Interviewer: What is the target?

Designer: It is FliS, a flagellar secretion chaperone from Pseudomonadota, which binds flagellin before export. The binder is a nanobody, a single antibody domain that usually grips through three loops, CDR1 to CDR3, held on a framework.

Interviewer: These are the two sequences at the outset, numbered sequentially along each chain rather than by an antibody scheme.
Target, FliS: MFATAVRSSTSLYQRQAGAYNQVAVSTGVGGASAHGLIGMLYDGLMESMAQARGAMRSKSVDAKHRAIRRALAIVDDGLRAGLNLEAGGQLAAGLNDLYAYVTLRLTHANLHNDESAIDECVRLIEPLRSAWAQIGDQAPI
Starting nanobody: QVQLVESGGGLVQAGGSLRLSCAASGFTGGILIMAWYRQAPGKEREWVAAIHDDGSSTKYADSVKGRFTISRDNAKNTVYLQMNSLKPEDTAVYYCYVIADVEYWGQGTQVTVSA

Folding the sequences together gives this model.
Amino acid sequence: MFATAVRSSTSLYQRQAGAYNQVAVSTGVGGASAHGLIGMLYDGLMESMAQARGAMRSKSVDAKHRAIRRALAIVDDGLRAGLNLEAGGQLAAGLNDLYAYVTLRLTHANLHNDESAIDECVRLIEPLRSAWAQIGDQAPI
Amino acid sequence: QVQLVESGGGLVQAGGSLRLSCAASGFTGGILIMAWYRQAPGKEREWVAAIHDDGSSTKYADSVKGRFTISRDNAKNTVYLQMNSLKPEDTAVYYCYVIADVEYWGQGTQVTVSA
Repeated sequence: MFATAVRSSTSLYQRQAGAYNQVAVSTGVGGASAHGLIGMLYDGLMESMAQARGAMRSKSVDAKHRAIRRALAIVDDGLRAGLNLEAGGQLAAGLNDLYAYVTLRLTHANLHNDESAIDECVRLIEPLRSAWAQIGDQAPI
Repeated sequence: QVQLVESGGGLVQAGGSLRLSCAASGFTGGILIMAWYRQAPGKEREWVAAIHDDGSSTKYADSVKGRFTISRDNAKNTVYLQMNSLKPEDTAVYYCYVIADVEYWGQGTQVTVSA
């Protein structure tokens, strides 16, 4: 079911927007204006992960810690907290599990200076960011 | 206790300018995004502009792009909306909005643009 629904590009995009219904409802608007805020959260997460990787390469422990803490806050307090698990069905549950996994991998990367764990998180998040951006181009479908 | 305090609204002639402020206080965790929304009489509330917590990235609704500028003062946890070249269709209640641990809304400030 979930895998089949995910393969339909229009259905995936509409259901992804529904998974964030709590954020859209909380912004007091009919979805379009909340779209930009979620996009900014994805952009900030991608930037924080890049900053963490750069800090690992330069061996800057303080910069690494700040970047990872920001990335974790974006995932936990922004993206994950914005999910409507009751209304979003299996897609919201799947995103919640993915975000939980990302927090574990980011924590691992921080502890072990593991750049490959950062790269894994980028690969997991980038398609979501791209799919989200496509929804914003068109109101229907 | 978390508080969002808006100021800077008022009456202005078309073509004029106003600067809105929203001072955020009482946050124990980090603010992720600060934004402005507006609601004209009889219309749905609409997003206007948003800014990242570090000030590095901004986004604007098409209807205000090039006329409005969002900025923030990280030391004061204050977000600003500089509104230039105001039009009568910009008349609305403007709301401050913050994403942090949860979302927060201000009470709103009235902006009225006379022809």

Interviewer: Where does the nanobody sit?

Designer: Mostly against two FliS helices, one running through L37, M40, L41 and E47, the other through R70, A73, I74 and D77. The site mixes greasy side chains with charged ones. In the starting model, binder L32 and I33 in CDR1 cover the greasy part, D53 and D54 in CDR2 form salt bridges with target R70, and H52 hydrogen-bonds to the backbone of M40. In CDR3, Y97 and I99 rest on L37. Framework residues Y37, R45 and W47 reach V29 and S33. All of this, structures and changes in binding alike, is a computer model's prediction; none of it has been observed in an experiment.

Interviewer: Trial 1 makes two replacements, D53A in CDR2 and D101R in CDR3. How does it fare?

Designer: It comes out behind the starting design in the prediction, so neither replacement is carried forward. D53 begins in a salt bridge with target R70, and alanine has no charge to offer there, which may be part of the cost. D101 only grazes D77 and A81. The model gives no trustworthy placement for the new side chains, so the two effects can't be separated.

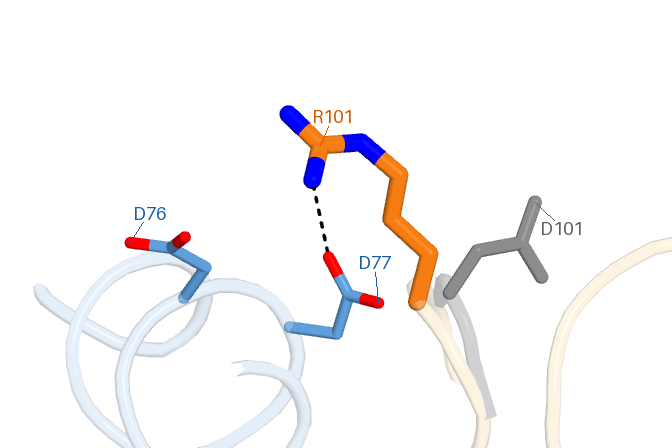
Binder replacement D101R, with the old side chain gray, the new one orange, and target residues D76 and D77 blue. In every panel, a dashed line is a polar contact in that particular model; the text goes by what most predictions agree on, which may be fewer bonds.

Interviewer: Trial 2 pairs H52F in CDR2 with E103Q in CDR3.

Designer: Predicted binding is far stronger, and this becomes the best design so far. H52 touches only M40, with a hydrogen bond to its backbone. F52 gives up that bond but lies against M40, L41, G44, R70 and I74. A large, greasy ring probably suits this patch better than a polar one. Q103 shifts to light contact with A81 and G82, while L32 loses L41. The two replacements arrive together, so F52 is the likelier source of the gain, not a proven one.

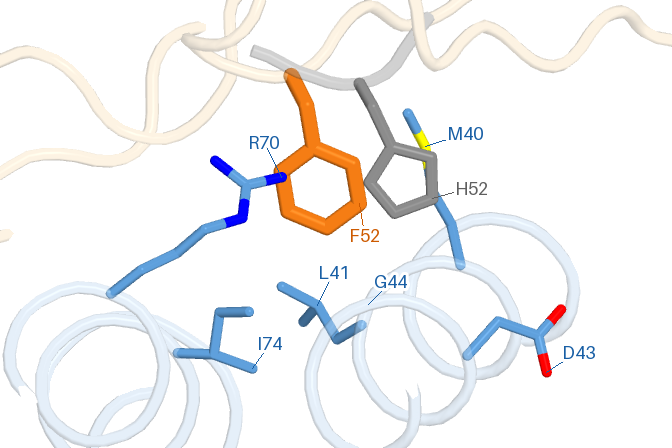
Binder replacement H52F beside target residues M40, L41, D43, G44, R70 and I74.

Interviewer: Trial 3 keeps to CDR2, with A50L and F52L.

Designer: It scores far below the best design so far, which stays in place. A50 sits on M40, and F52 has the broad contact just described. Leucine is greasy too, but it lacks the flat ring, and that may matter at 52. A bulkier residue at 50 could equally be to blame; the model finds no dependable pose to settle it.

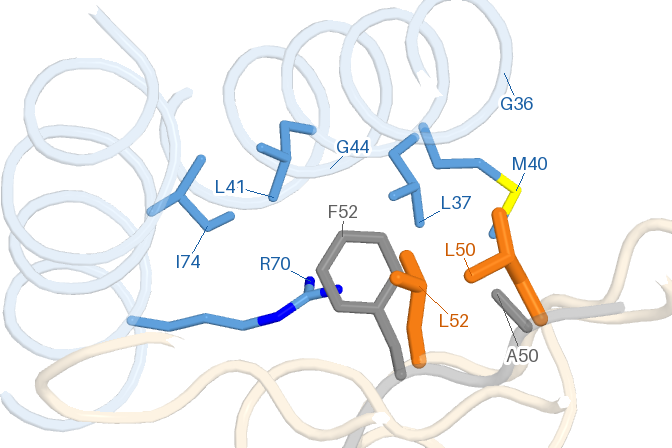
Binder replacements F52L and A50L beside target residues G36, L37, M40, L41, G44, R70 and I74.

Interviewer: Trial 4 has three: D53T and K59I in CDR2, and A100K in CDR3.

Designer: The modelled interaction gets much weaker, and all three are dropped. D53 loses the negative charge that faces R70, a plausible cost. K59 rests on M40 beforehand, and A100 has only a glancing contact with D77. With no reliable new pose, the blame can't be divided.

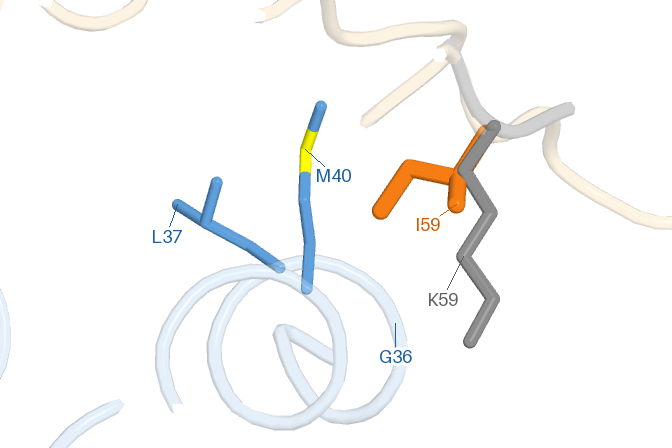
Binder replacement K59I beside target residues G36, L37 and M40.

Interviewer: Trial 5 combines L32N in CDR1 with Q103R in CDR3.

Designer: This one lands far behind the best design so far, so it goes no further. L32 lies on A73 and I74, where a polar asparagine is probably a poor match for greasy neighbors. Q103 has little contact to lose. The new positions are too uncertain to say what R103 does here.

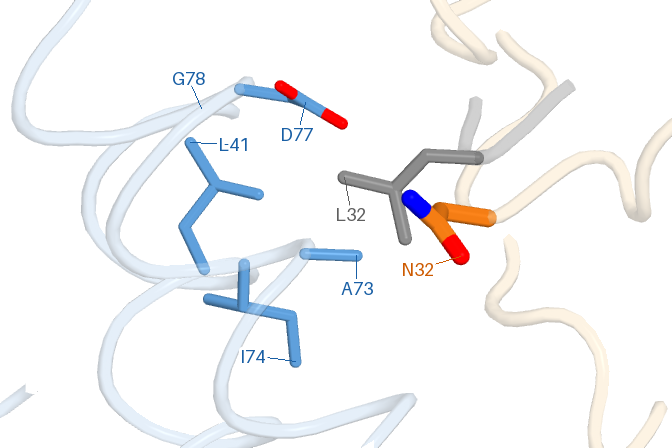
Binder replacement L32N beside target residues L41, A73, I74, D77 and G78.

Interviewer: Trial 6 makes gentler swaps, L32V in CDR1 and D53E in CDR2.

Designer: Predicted binding is about level, and the best design so far is kept. V32 still covers A73 and I74 and also meets D77. E53 keeps the negative charge but has no lasting contact with R70; S56 now hydrogen-bonds to R70 instead, while F52 no longer touches it. Those gains and losses may roughly cancel.

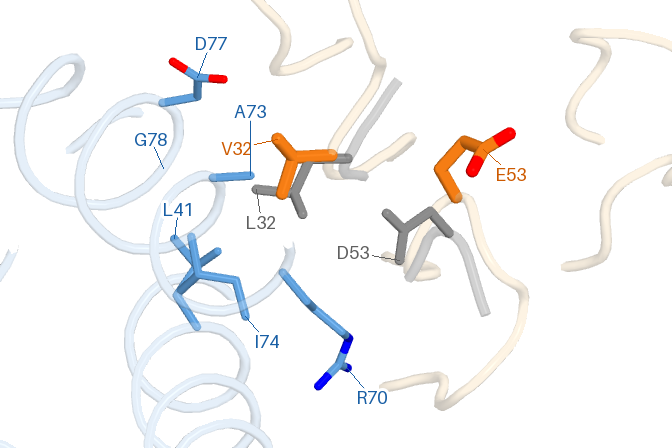
Binder replacements L32V and D53E beside target residues L41, R70, A73, I74, D77 and G78.

Interviewer: Trial 7 returns to CDR2 with F52E and K59M.

Designer: It falls far short of the best design so far in the prediction and is set aside. F52 sits largely among greasy residues, M40, L41 and I74, so a charged glutamate there is a likely problem. K59M also gives up a positive charge, and its share is unknown because the model proposes no firm pose.

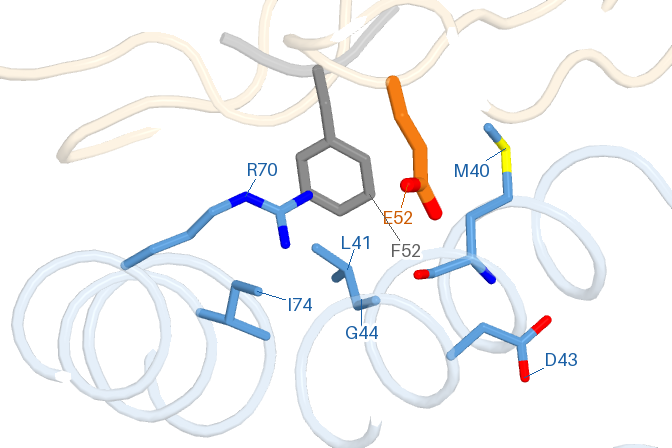
Binder replacement F52E beside target residues M40, L41, D43, G44, R70 and I74.

Interviewer: Trial 8 has I33M in CDR1, F52P in CDR2 and A100N in CDR3.

Designer: Predicted binding is far weaker, and none of the three is kept. Proline is smaller than phenylalanine and has no aromatic ring, so it probably can't replace F52's wide contact. I33 rests on L41 before the change, and A100 just brushes D77. What M33 and N100 contribute stays open.

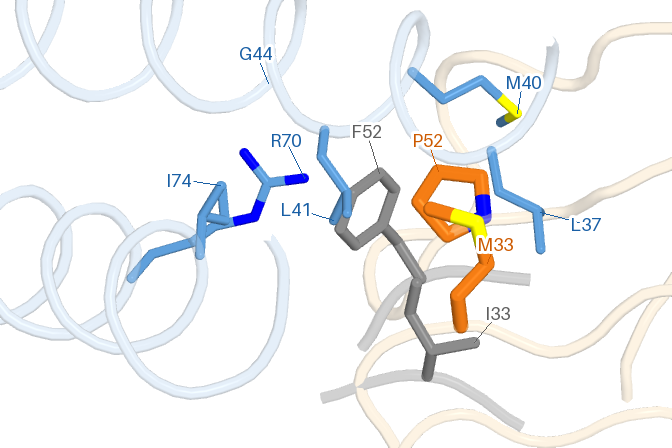
Binder replacements F52P and I33M beside target residues L37, M40, L41, G44, R70 and I74.

Interviewer: Trial 9 tries F52H and D53S in CDR2, plus Q103E in CDR3.

Designer: The result is a large drop against the best design so far, which remains unchanged. F52H and Q103E restore the starting residues at those positions, undoing trial 2, while D53S removes a negative charge near R70. Both the lost greasy surface and the lost charge could hurt, but no clear pose shows which dominates.

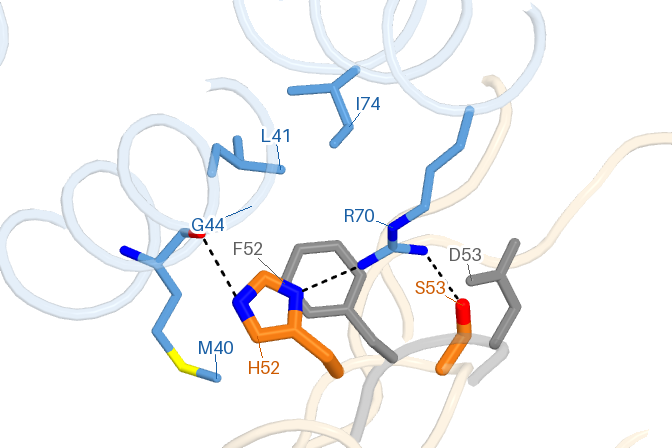
Binder replacements F52H and D53S beside target residues M40, L41, G44, R70 and I74.

Interviewer: Trial 10 puts L32W in CDR1, D53R in CDR2 and Y97L in CDR3.

Designer: It scores far below the best design so far and is not adopted. D53R stands out, since it swaps an attraction to R70 for a likely repulsion between positive charges. Tryptophan is also much bulkier than the leucine on A73 and I74, and Y97 gives up the ring that rests on L37. Any of them could be responsible.

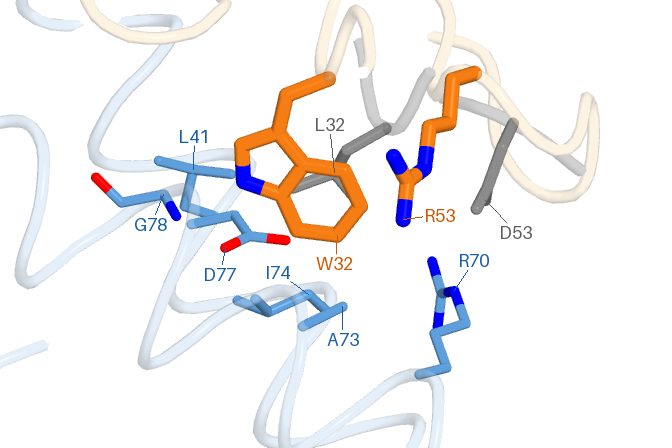
Binder replacements L32W and D53R beside target residues L41, R70, A73, I74, D77 and G78.

Interviewer: Trial 11 uses D53E and D54N in CDR2, with Q103T in CDR3.

Designer: The modelled interaction weakens greatly, leaving the best design so far as it was. D53E also appears in trial 6, which holds level, so suspicion leans toward the other two. D54 has its own salt bridge with R70, and asparagine carries no charge to maintain it. That is an inference, because T103 changes at the same time.

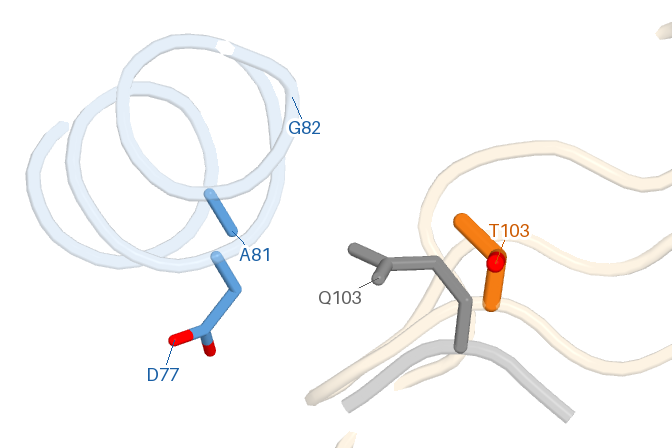
Binder replacement Q103T beside target residues D77, A81 and G82.

Interviewer: Trial 12 pairs F52I with D53S, both in CDR2.

Designer: Again the prediction is far worse, and neither replacement stays. Isoleucine is greasy but not aromatic, so greasiness alone may not be enough at 52. D53S again removes the charge facing R70, however, and the model offers no solid pose to separate the two.

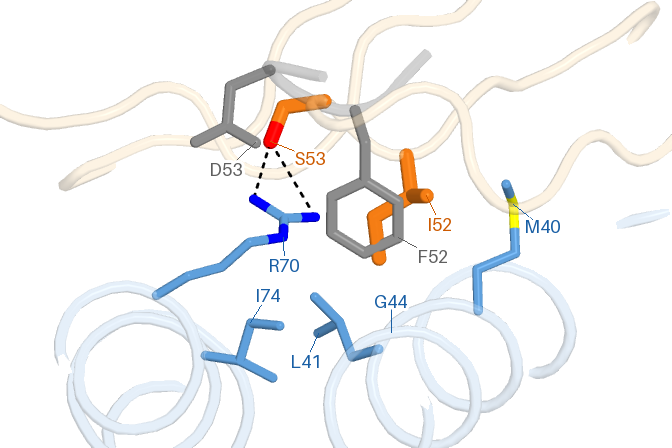
Binder replacements F52I and D53S beside target residues M40, L41, G44, R70 and I74.

Interviewer: Trial 13 has I33V in CDR1 and Q103R in CDR3.

Designer: It comes out ahead in the prediction and becomes the best design so far. The side chain of R103 hydrogen-bonds to the backbone of D77 and G78, where Q103 only grazes A81 and G82. V33 moves its contact from L41 to M40, and I99 picks up D77. The new hydrogen bonds are a reasonable explanation, though I33V may contribute. Q103R is also in trial 5, which does badly alongside L32N, so its company seems to matter.

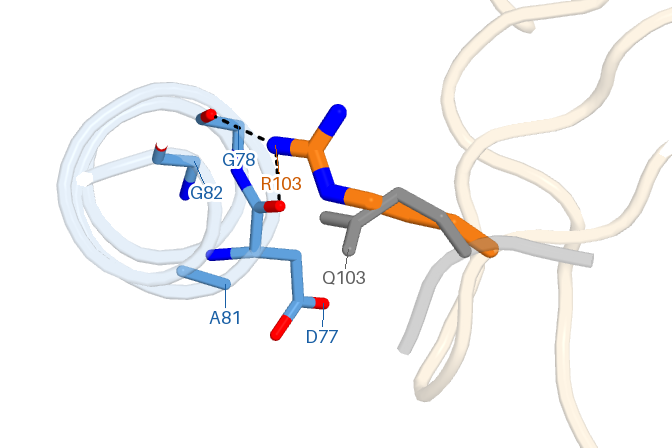
Binder replacement Q103R beside target residues D77, G78, A81 and G82.

Interviewer: Trial 14 changes three CDR2 residues: D53E, S57N and T58V.

Designer: Predicted binding is stronger again, and all three join the best design so far. N57 hydrogen-bonds to E47, a polar partner for an acidic residue, where S57 has only faint contact. E53 loses the direct link to R70, but S56 hydrogen-bonds to it. V58 meets M40 as lightly as T58 does. Y37 and W47 also regain V29 and S33. N57 looks helpful, but the trial doesn't isolate it.

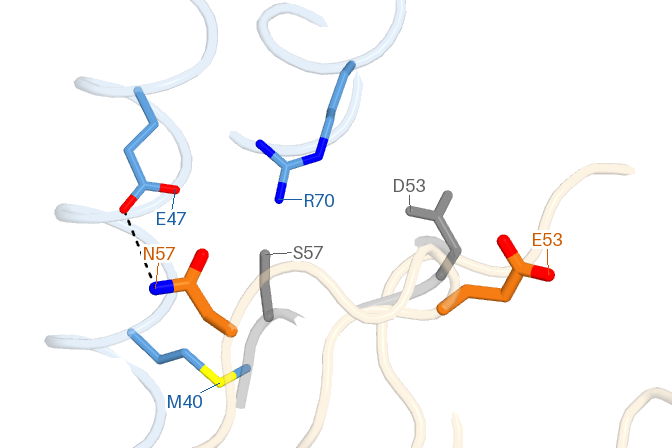
Binder replacements S57N and D53E beside target residues M40, E47 and R70.

Interviewer: Trial 15 pairs V58T in CDR2 with D101R in CDR3.

Designer: It scores below the best design so far, so V58 and D101 stay. T58 loses even the light touch on M40, perhaps because threonine is more polar than valine. R101 gains a faint contact with D77, an opposite charge, which evidently doesn't make up the difference.

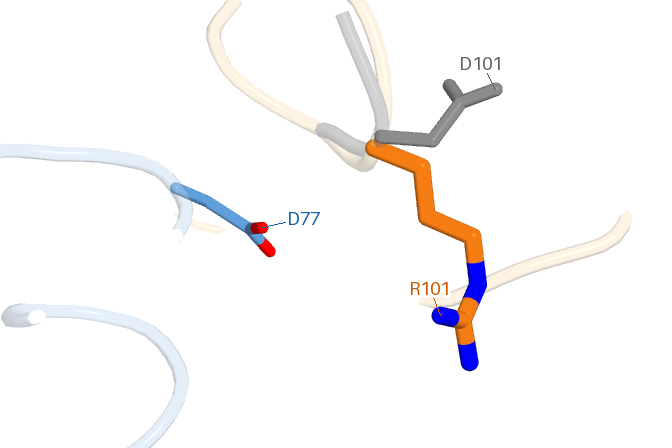
Binder replacement D101R beside target residue D77.

Interviewer: Trial 16 keeps D101R and adds G55D and N57S in CDR2.

Designer: The prediction barely moves, and the best design so far is retained. D55 forms a salt bridge with R70 but sits near E47, which is also negative, so attraction and repulsion may offset. S57 loses the hydrogen bond to E47. Framework contacts rearrange around A32 and S33, and V33 leaves M40.

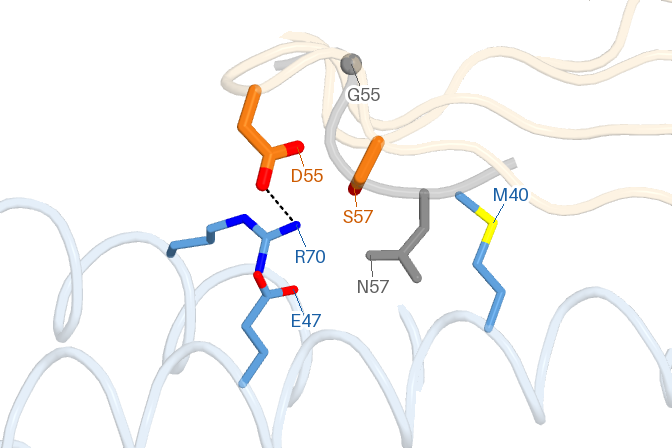
Binder replacements N57S and G55D, made alongside D101R, beside target residues M40, E47 and R70.

Interviewer: Trial 17 makes G55D and N57S without D101R.

Designer: It is level with the best design so far too, and that design stays. D55 has the same salt bridge with R70 and the same awkward closeness to E47, while S56 loses its hydrogen bond to R70 and V33 its contact with M40. Set beside trial 16, this suggests D101R matters little in this setting.

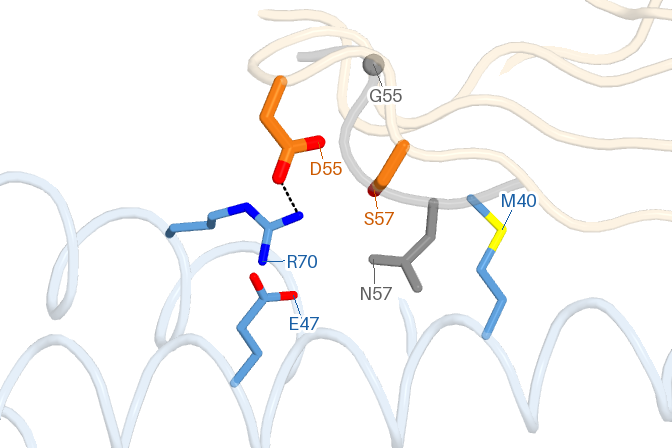
Binder replacements N57S and G55D, made without D101R, beside target residues M40, E47 and R70.

Interviewer: Which design finishes on top?

Designer: The one from trial 14. It carries I33V, H52F, D53E, S57N, T58V and E103R relative to the start, and its predicted binding is far stronger. Confidence in the modelled interface is only moderate.
Final nanobody: QVQLVESGGGLVQAGGSLRLSCAASGFTGGILVMAWYRQAPGKEREWVAAIFEDGSNVKYADSVKGRFTISRDNAKNTVYLQMNSLKPEDTAVYYCYVIADVRYWGQGTQVTVSA

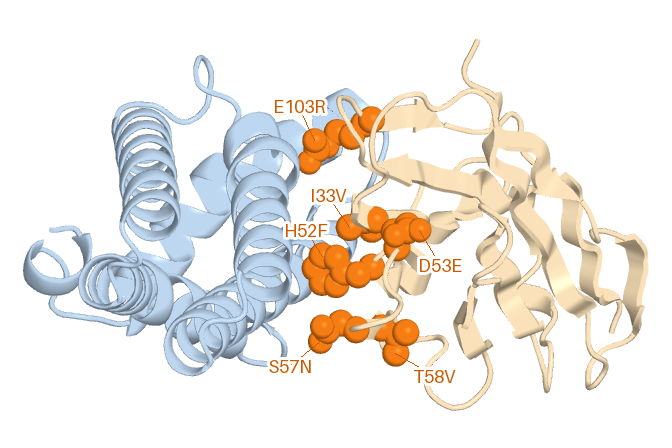
The whole final complex, with the target pale blue, the binder pale orange, and side chains that differ from the start shown as orange spheres.

Interviewer: So what does this target want from a binder?

Designer: The predictions favor a greasy center with polar and charged contacts around it. Binder position 52 matters most clearly: phenylalanine spreads over M40, L41, G44, R70 and I74, and every trial that replaces it, with leucine, glutamate, proline, histidine or isoleucine, falls far behind, though always with a companion change. Position 32 favors a mid-sized greasy residue against A73 and I74. Leucine and valine both serve, while asparagine and tryptophan appear only in trials that do badly. Valine at 33 is compatible with the best result.

Around R70, negative charge is favored. D54 keeps its salt bridge, and position 53 accepts aspartate or glutamate, while alanine, threonine, serine and arginine there all occur in weaker designs. Asparagine at 57 can reach E47, but serine with D55 scores about the same, so it isn't essential. Arginine at 103 can bond to the backbone of D77 and G78, provided the rest of the interface is sound.

What to avoid, on these predictions, is putting polar or charged groups into the greasy center, or removing negative charge near R70. A50, K59, Y97 and A100 are best left alone for now, since their replacements appear only in trials that drop sharply, never by themselves. D101R never brings a gain. Testing single replacements would settle much of what these combinations leave open.